Client: The target is the DUF1801 domain-containing protein from Actinomycetospora.

Target sequence: MTDSDGPDLMAFRDALDARQAAVVDEVHRTIAEAAPGLVPPIRTGSMLGYGRFHYRYDSGREGDAHLISLRGGSRQLSIYVSAVEDGRYLPEAHVPTLGKVSVGRSCIKVTRSGDLDLAGFADVVRRAVELGGEGQVR

Starting binder: RMTREEMEEELREAVEQFAKDYKHMSTDEIVEKILDAFENGFEDDDEEDAFYDFIEEPLGTAALQVFDELFEAYKNQ

A model of the two together, with the target as the first chain:
Amino acid sequence: MTDSDGPDLMAFRDALDARQAAVVDEVHRTIAEAAPGLVPPIRTGSMLGYGRFHYRYDSGREGDAHLISLRGGSRQLSIYVSAVEDGRYLPEAHVPTLGKVSVGRSCIKVTRSGDLDLAGFADVVRRAVELGGEGQVR
Amino acid sequence: RMTREEMEEELREAVEQFAKDYKHMSTDEIVEKILDAFENGFEDDDEEDAFYDFIEEPLGTAALQVFDELFEAYKNQ
Repeated sequence: MTDSDGPDLMAFRDALDARQAAVVDEVHRTIAEAAPGLVPPIRTGSMLGYGRFHYRYDSGREGDAHLISLRGGSRQLSIYVSAVEDGRYLPEAHVPTLGKVSVGRSCIKVTRSGDLDLAGFADVVRRAVELGGEGQVR
Repeated sequence: RMTREEMEEELREAVEQFAKDYKHMSTDEIVEKILDAFENGFEDDDEEDAFYDFIEEPLGTAALQVFDELFEAYKNQ
């Protein structure tokens, strides 16, 4: 854990069992190294959010979201990545590089440390920073 | 504390932005399914996880974050 971790990361991981906490630790370390501008993460709802951005709907309504969000589930840690490229969320476009994980569209689900291919995930993080979040206002 | 009407407005805006014309489901159908989950809750954590998957697929991450924040606020009242 580095000085950039922040209190919300600590609270989030302390609420998880050791297996899920180990996944959070490796995921956080990977994000912090690949994209230091996204740390420290902040608790939002039930999630831990990295890289707050402002979005605007087509209606003109605006809000804030996070580029990457973590949610502890019953068995797996969910990692949501809000970046879109060529009509696909980055997770669904990068499935072959992510290791022994389950991928929805924007969600990577990781059961235990070592299952996620951290180099592949770091590539997703870096690309997400380049693209920005879905709907992000520049 | 957000009212049901305020929650519905936030959810409808997110659905229109990210899930407009999502297969087989209108905006109204998606919003009502989410509101029913708020009012009825989940029987266990697996059911809750499955509902987050349901939201994620049609709505994208911004709308999921709106739902998550509203749901956490509602549960803690």

Consultant: Every structure and effect on binding discussed here comes from computation, not experiment.

Client: Could you tell me whether F18->Y, in the binder's helix 1, improves affinity?

Consultant: No, predicted affinity is steady. Either ring rests against target Y57 and E134, and the added hydroxyl finds no new partner. We keep the starting design as the reference.

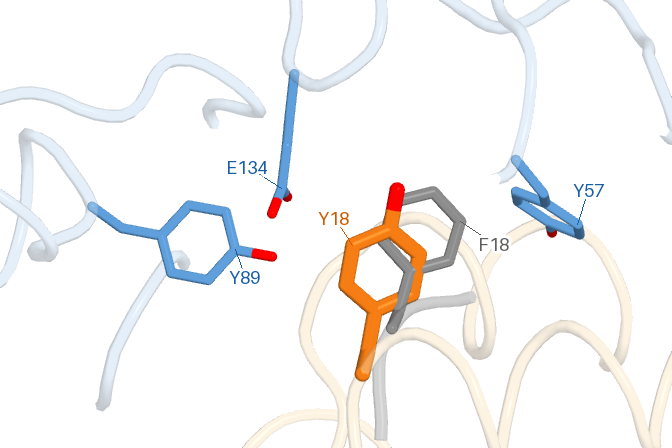
F18->Y beside target Y57, Y89 and E134, with the old side chain gray, the new one orange and target residues blue. In every panel, a dashed line is a polar contact in that particular model; the text goes by what most predictions agree on, which may be fewer bonds.

Client: Is E72->I, in helix 4, likely to hurt the interaction?

Consultant: No, the predicted interaction stays about the same. Isoleucine lies against target G45 and S46 as glutamate does, so the charge seems dispensable. The reference stands.

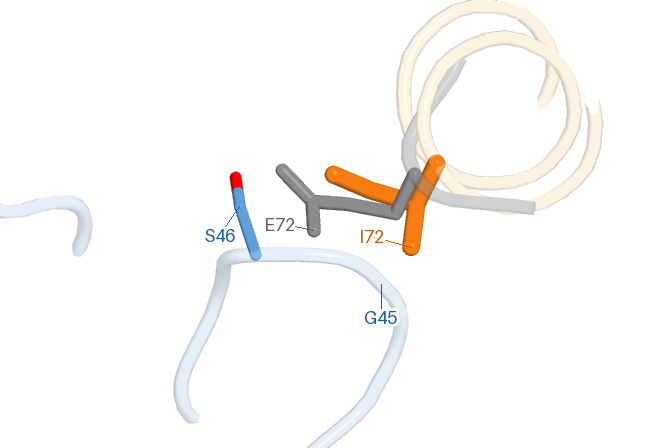
E72->I with target G45 and S46.

Client: Assume E13->W, D49->Y and E72->S are introduced. Is binding predicted to drop?

Consultant: Yes, it's predicted to drop. In helix 3, D49 forms a salt bridge with target R71 and hydrogen bonds with S74; tyrosine trades these for backbone bonds to G73 and Q76. Binder W13 gains a hydrogen bond to target S59, and S72 gains one to the S46 backbone. Losing the aspartate is a plausible cause, but it isn't isolated.

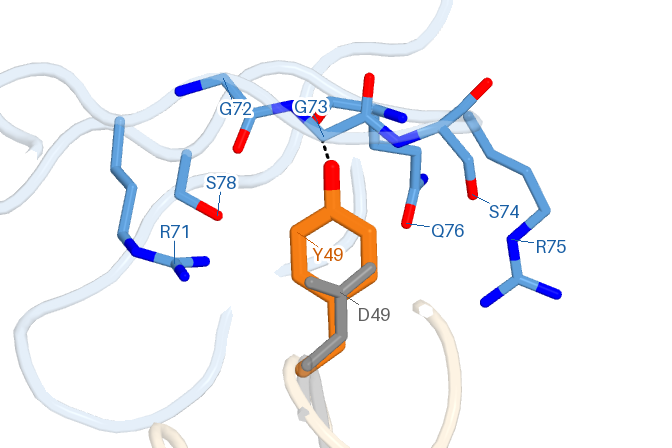
D49->Y with target R71, G73, S74 and Q76.

Client: Tighter or looser binding after E10->D, Y52->R and E56->L?

Consultant: Looser, by prediction. D10 keeps the salt bridge to target R61. In helix 3, however, R52 gives up tyrosine's contact with target M47 and brings a positive charge near R71. L56 loses glutamate's hold on target Y80 and the R105 to C107 stretch. Either could contribute.

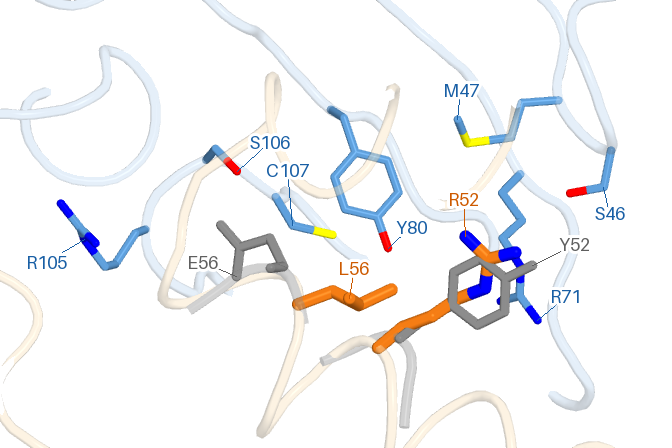
Y52->R and E56->L with target M47, R71, Y80, R105 and S106.

Client: Evaluate E72->H against the reference.

Consultant: It probably matches the reference in the model. Histidine also covers target G45 and S46, again suggesting a tolerant position. We don't adopt it.

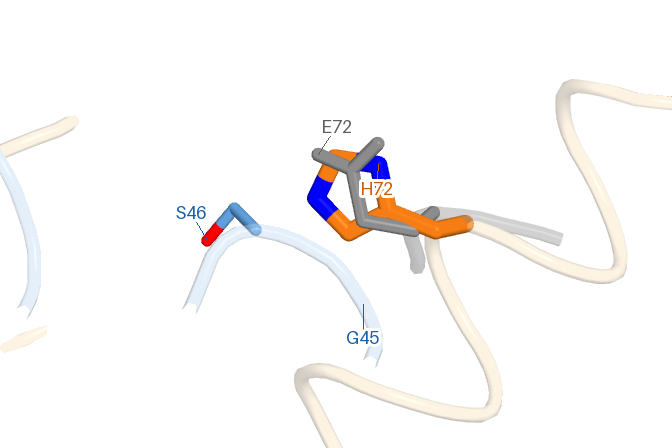
E72->H with target G45 and S46.

Client: How's binding affected by A62->P, in helix 4?

Consultant: Positively, the prediction says. Alanine has no stable target contact, while proline grazes Y57, Y89 and E134. Binder Q17 also gains contact with target R61, and F18 with Y55. Proline often suits the start of a helix, so it may settle the local geometry. This candidate becomes the reference.

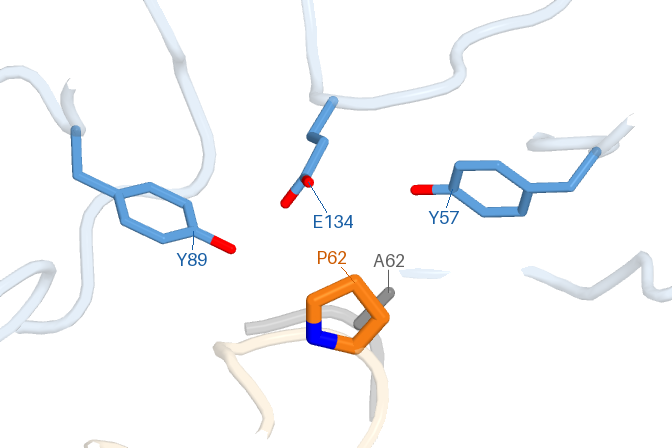
A62->P with target Y57, Y89 and E134.

Client: Does Y52->F improve affinity?

Consultant: No, predicted affinity drops sharply. The ring still sits against target M47 and R71, although binder E13 loses its salt bridge to R61 elsewhere. Only a hydroxyl is removed, so it appears important, but the contacts don't explain so large an effect.

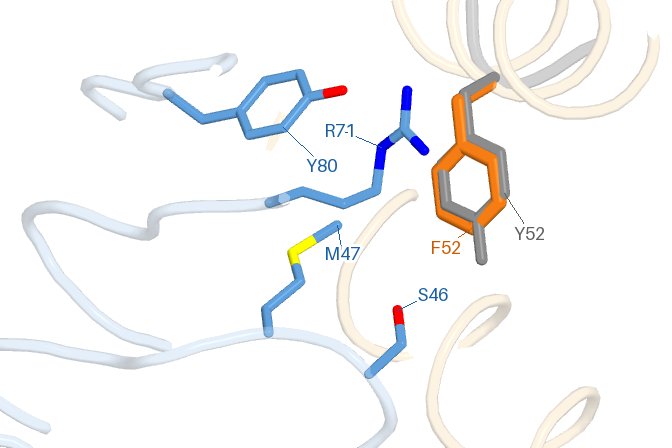
Y52->F with target S46, M47, R71 and Y80.

Client: Are E13->K, V66->A and E72->L likely to hurt the interaction?

Consultant: Yes, they're predicted to hurt it. Lysine in helix 1 replaces a salt bridge to target R61 with a like charge that scarcely reaches it. In helix 4, A66 loses valine's light touch on target Y55 and R61, and L72 keeps G45 but not S46. I suspect the charge reversal, though the changes can't be separated.

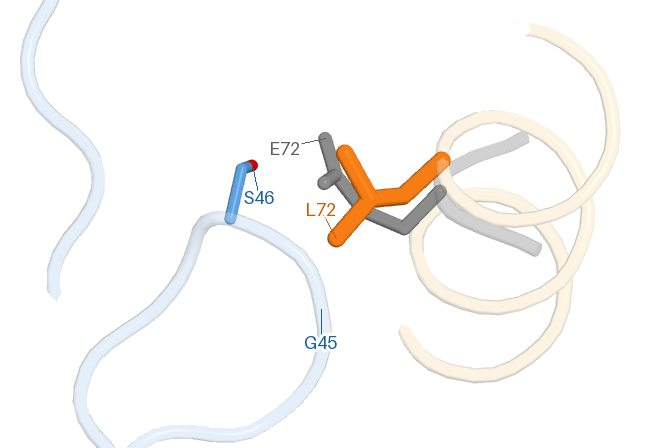
E72->L with target G45 and S46.

Client: Assume E10->F is introduced. Is binding predicted to drop?

Consultant: No, it's predicted to stay level. This helix 1 position swaps its salt bridge with target R61 for packing against the same residue. Arginine can lie along an aromatic ring, which may compensate. The reference is unchanged.

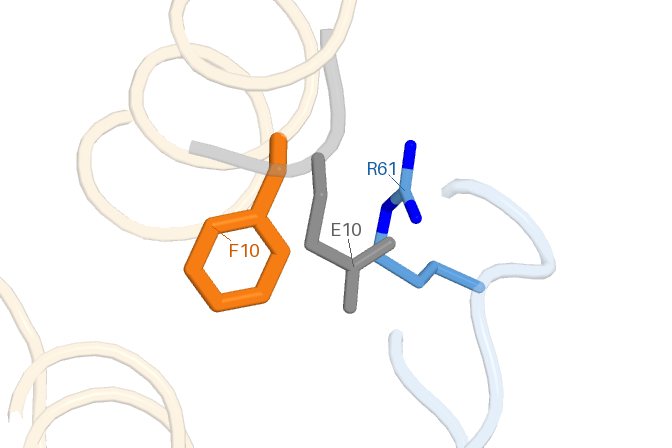
E10->F with target R61.

Client: Tighter or looser after Q17->R, in helix 1?

Consultant: Looser, in the model. Glutamine touches target Y57 and R61 and hydrogen bonds to S59. Arginine adds contact with Y55, but forfeits that bond and puts a positive charge beside R61, which may outweigh the gain.

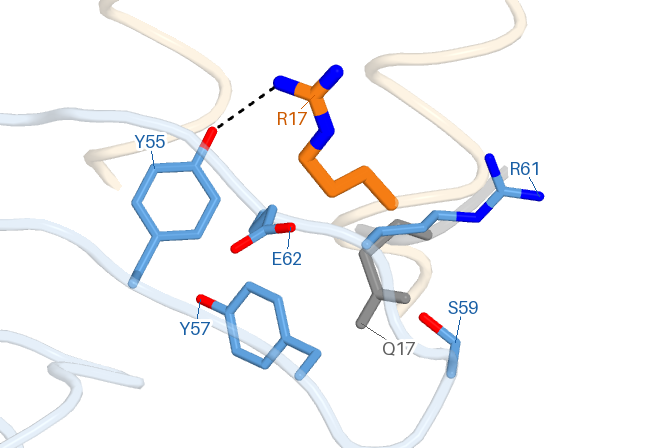
Q17->R with target Y55, Y57, S59 and R61.

Client: Evaluate Q17->I, D53->W and Q65->H together.

Consultant: They're predicted to underperform the reference badly. No reliable bound arrangement emerges, so I can't describe new contacts. In the reference, Q17 bonds to target S59, D53 in helix 3 pairs with K109, and Q65 in helix 4 bonds to S69 and the H66 backbone. Replacing these polar partners together may be too much.

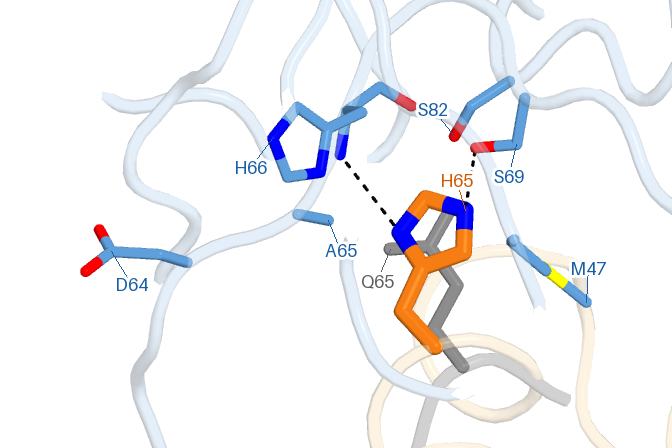
Q65->H with target A65, H66 and S69.

Client: How's binding affected by E56->Q?

Consultant: Negatively, by prediction. Glutamine keeps a hydrogen bond to target S106 but loses that residue's backbone and the contact with Y80. Binder D46 and D49 also lose bonds to target S74, so a shift along helix 3 may matter more than the missing charge.

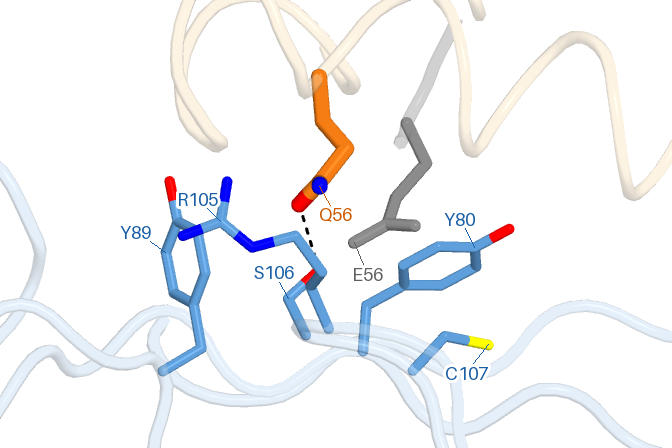
E56->Q with target Y80, R105 and S106.

Client: Does L64->S, in helix 4, improve affinity?

Consultant: No, computed affinity drops. Leucine nestles against target M47 and Y80, which serine hardly reaches. A small polar residue probably leaves this hydrophobic patch poorly covered.

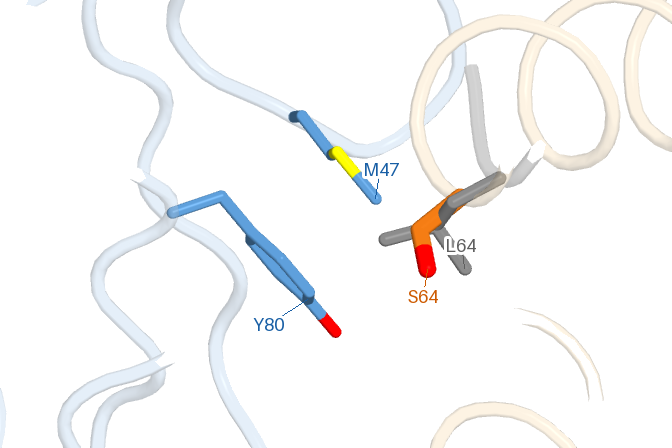
L64->S with target M47 and Y80.

Client: Is F18->I likely to hurt the interaction?

Consultant: Yes, the model says it does. In the reference, phenylalanine meets target Y55, Y57 and R61, while isoleucine makes no lasting contact. Since tyrosine is tolerated, an aromatic ring's reach and flat face seem to count for more than hydrophobicity alone.

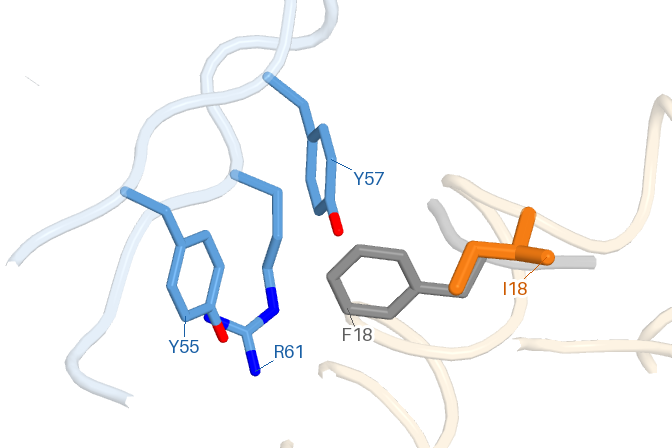
F18->I with target Y55, Y57 and R61.

Client: Assume D46->N is introduced in helix 3. Is binding predicted to drop?

Consultant: Yes, it's predicted to drop. Asparagine preserves the hydrogen bond to target S74 but loses the salt bridge to R75. The side chains are nearly the same size, which points to the charge.

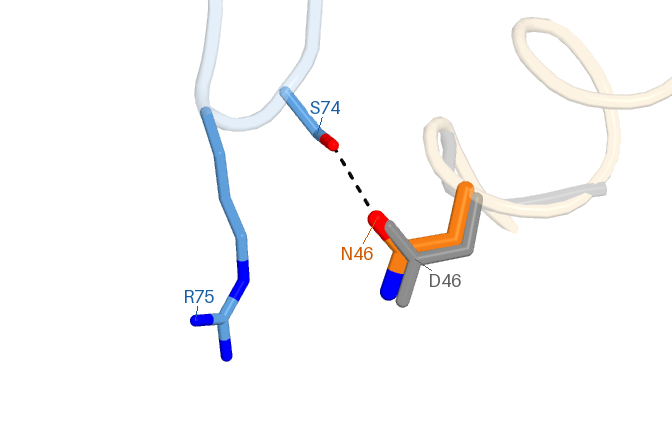
D46->N with target S74 and R75.

Client: Tighter or looser after E10->L, E56->S and E72->Y?

Consultant: Tighter, in the prediction. L10 leans on target R61 in place of the salt bridge. Y72 keeps G45 and S46 and adds a hydrogen bond to target R43. S56 loses the bonds to target S106 and only brushes Y80, while binder E13 gains a bond to target S59. No single change can take the credit, but glutamate at 56 is evidently not required in this combination. All three enter the reference.

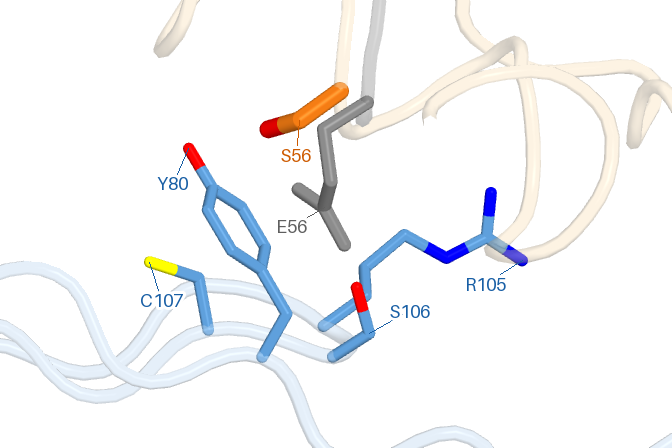
E56->S with target Y80, R105 and S106.

Client: Evaluate E13->W, G60->L and L64->Y against that reference.

Consultant: They're predicted to fall far short of it. W13 keeps the bond to target S59 but can't form the salt bridge with R61. L60, in the loop before helix 4, reaches target E134, whereas glycine just skims Y89. Y64 retains target Y80 but loses M47. The added bulk may disturb the fit, though I can't say which change is responsible.

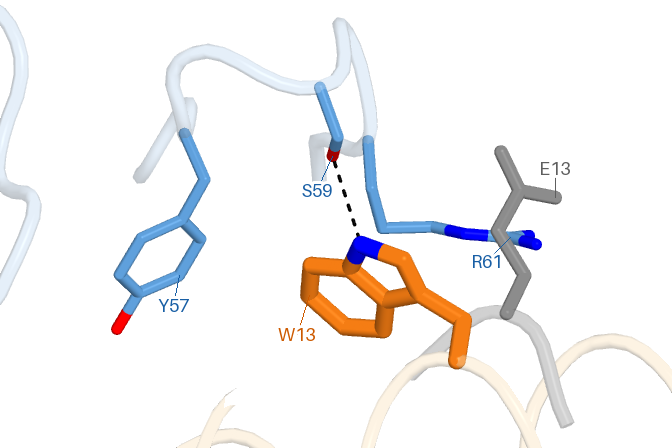
E13->W with target Y57, S59 and R61.

Client: How's binding affected by G60->F alone?

Consultant: Negatively, in the model. Phenylalanine gains contact with target Y55, Y57, E134 and G135, while binder E13 loses its bond to S59. More contact doesn't help here, perhaps because the loop needs glycine's small size or backbone freedom.

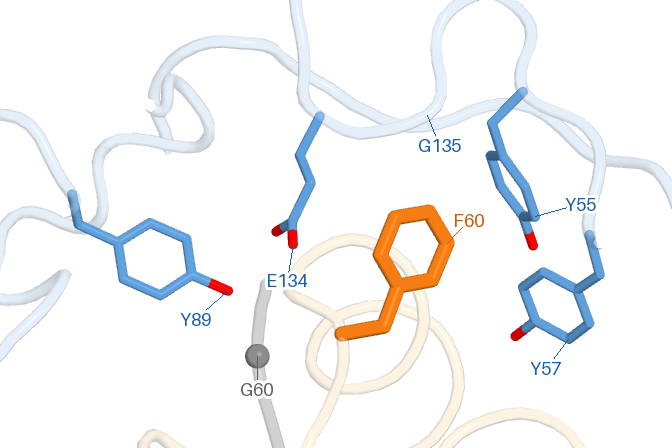
G60->F with target Y55, Y57, E134 and G135.

Client: Does P58->V, in helix 3, improve affinity?

Consultant: Yes, predicted affinity improves. Neither residue holds a target contact, so the effect looks indirect. Nearby, binder E57 gains a bond to the backbone of target R105, while P62 and the A63 backbone engage target Y57. Removing proline may let the end of the helix settle differently. This becomes the reference.

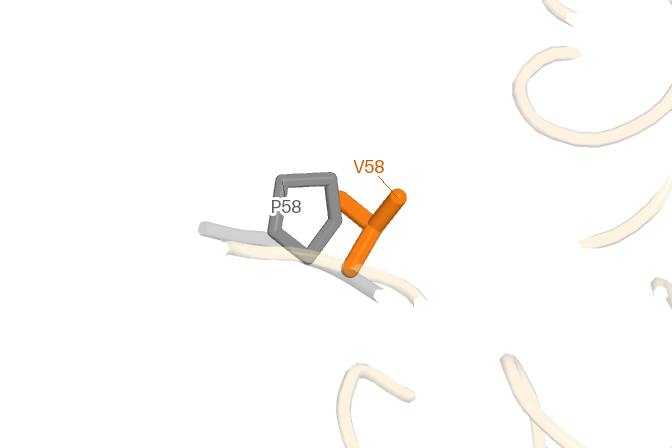
P58->V, with no target residue close enough to be drawn.

Client: Which design is best overall?

Consultant: That last candidate, carrying E10->L, E56->S, P58->V, A62->P and E72->Y. It is predicted to bind far better than the starting design, with a confidently modelled interface.

Final binder: RMTREEMEELLREAVEQFAKDYKHMSTDEIVEKILDAFENGFEDDDEEDAFYDFISEVLGTPALQVFDELFYAYKNQ

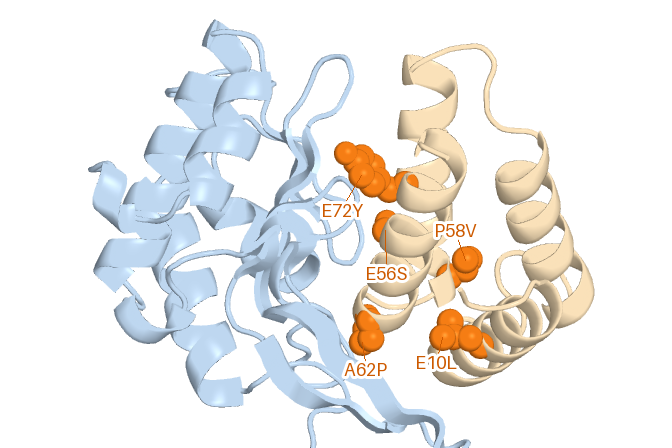
The whole final complex, with the target pale blue, the binder pale orange and side chains that differ from the start as orange spheres.

Client: What does this target want from a binder?

Consultant: The predictions favor acids on helix 3 facing the target's basic residues: D46 for R75, E48 and D49 for R71, and D53 for K109. Of these, only D46 is changed alone. They also favor Y52, hydroxyl included, against target M47 and R71, and leucine at 64 over M47 and Y80.

On helix 1, the preference is for an aromatic at 18 and glutamine at 17 beside target Y57, with E13 pairing with R61. On helix 4, Q65 and D68 supply hydrogen bonds to target H66, S69 and S46, though neither is probed alone. Around the turn between these last two helices, 3 and 4, the predictions favor V58, G60 and P62, apparently for backbone shape.

Positions 10 and 72 accept varied side chains. Position 56 depends on context: serine features in an improved combination, while glutamine alone is disfavored. The predictions argue against positive charge near target R61 or R71, bulk at binder position 60, and loss of the ring at 18 or the hydrophobic packing at 64.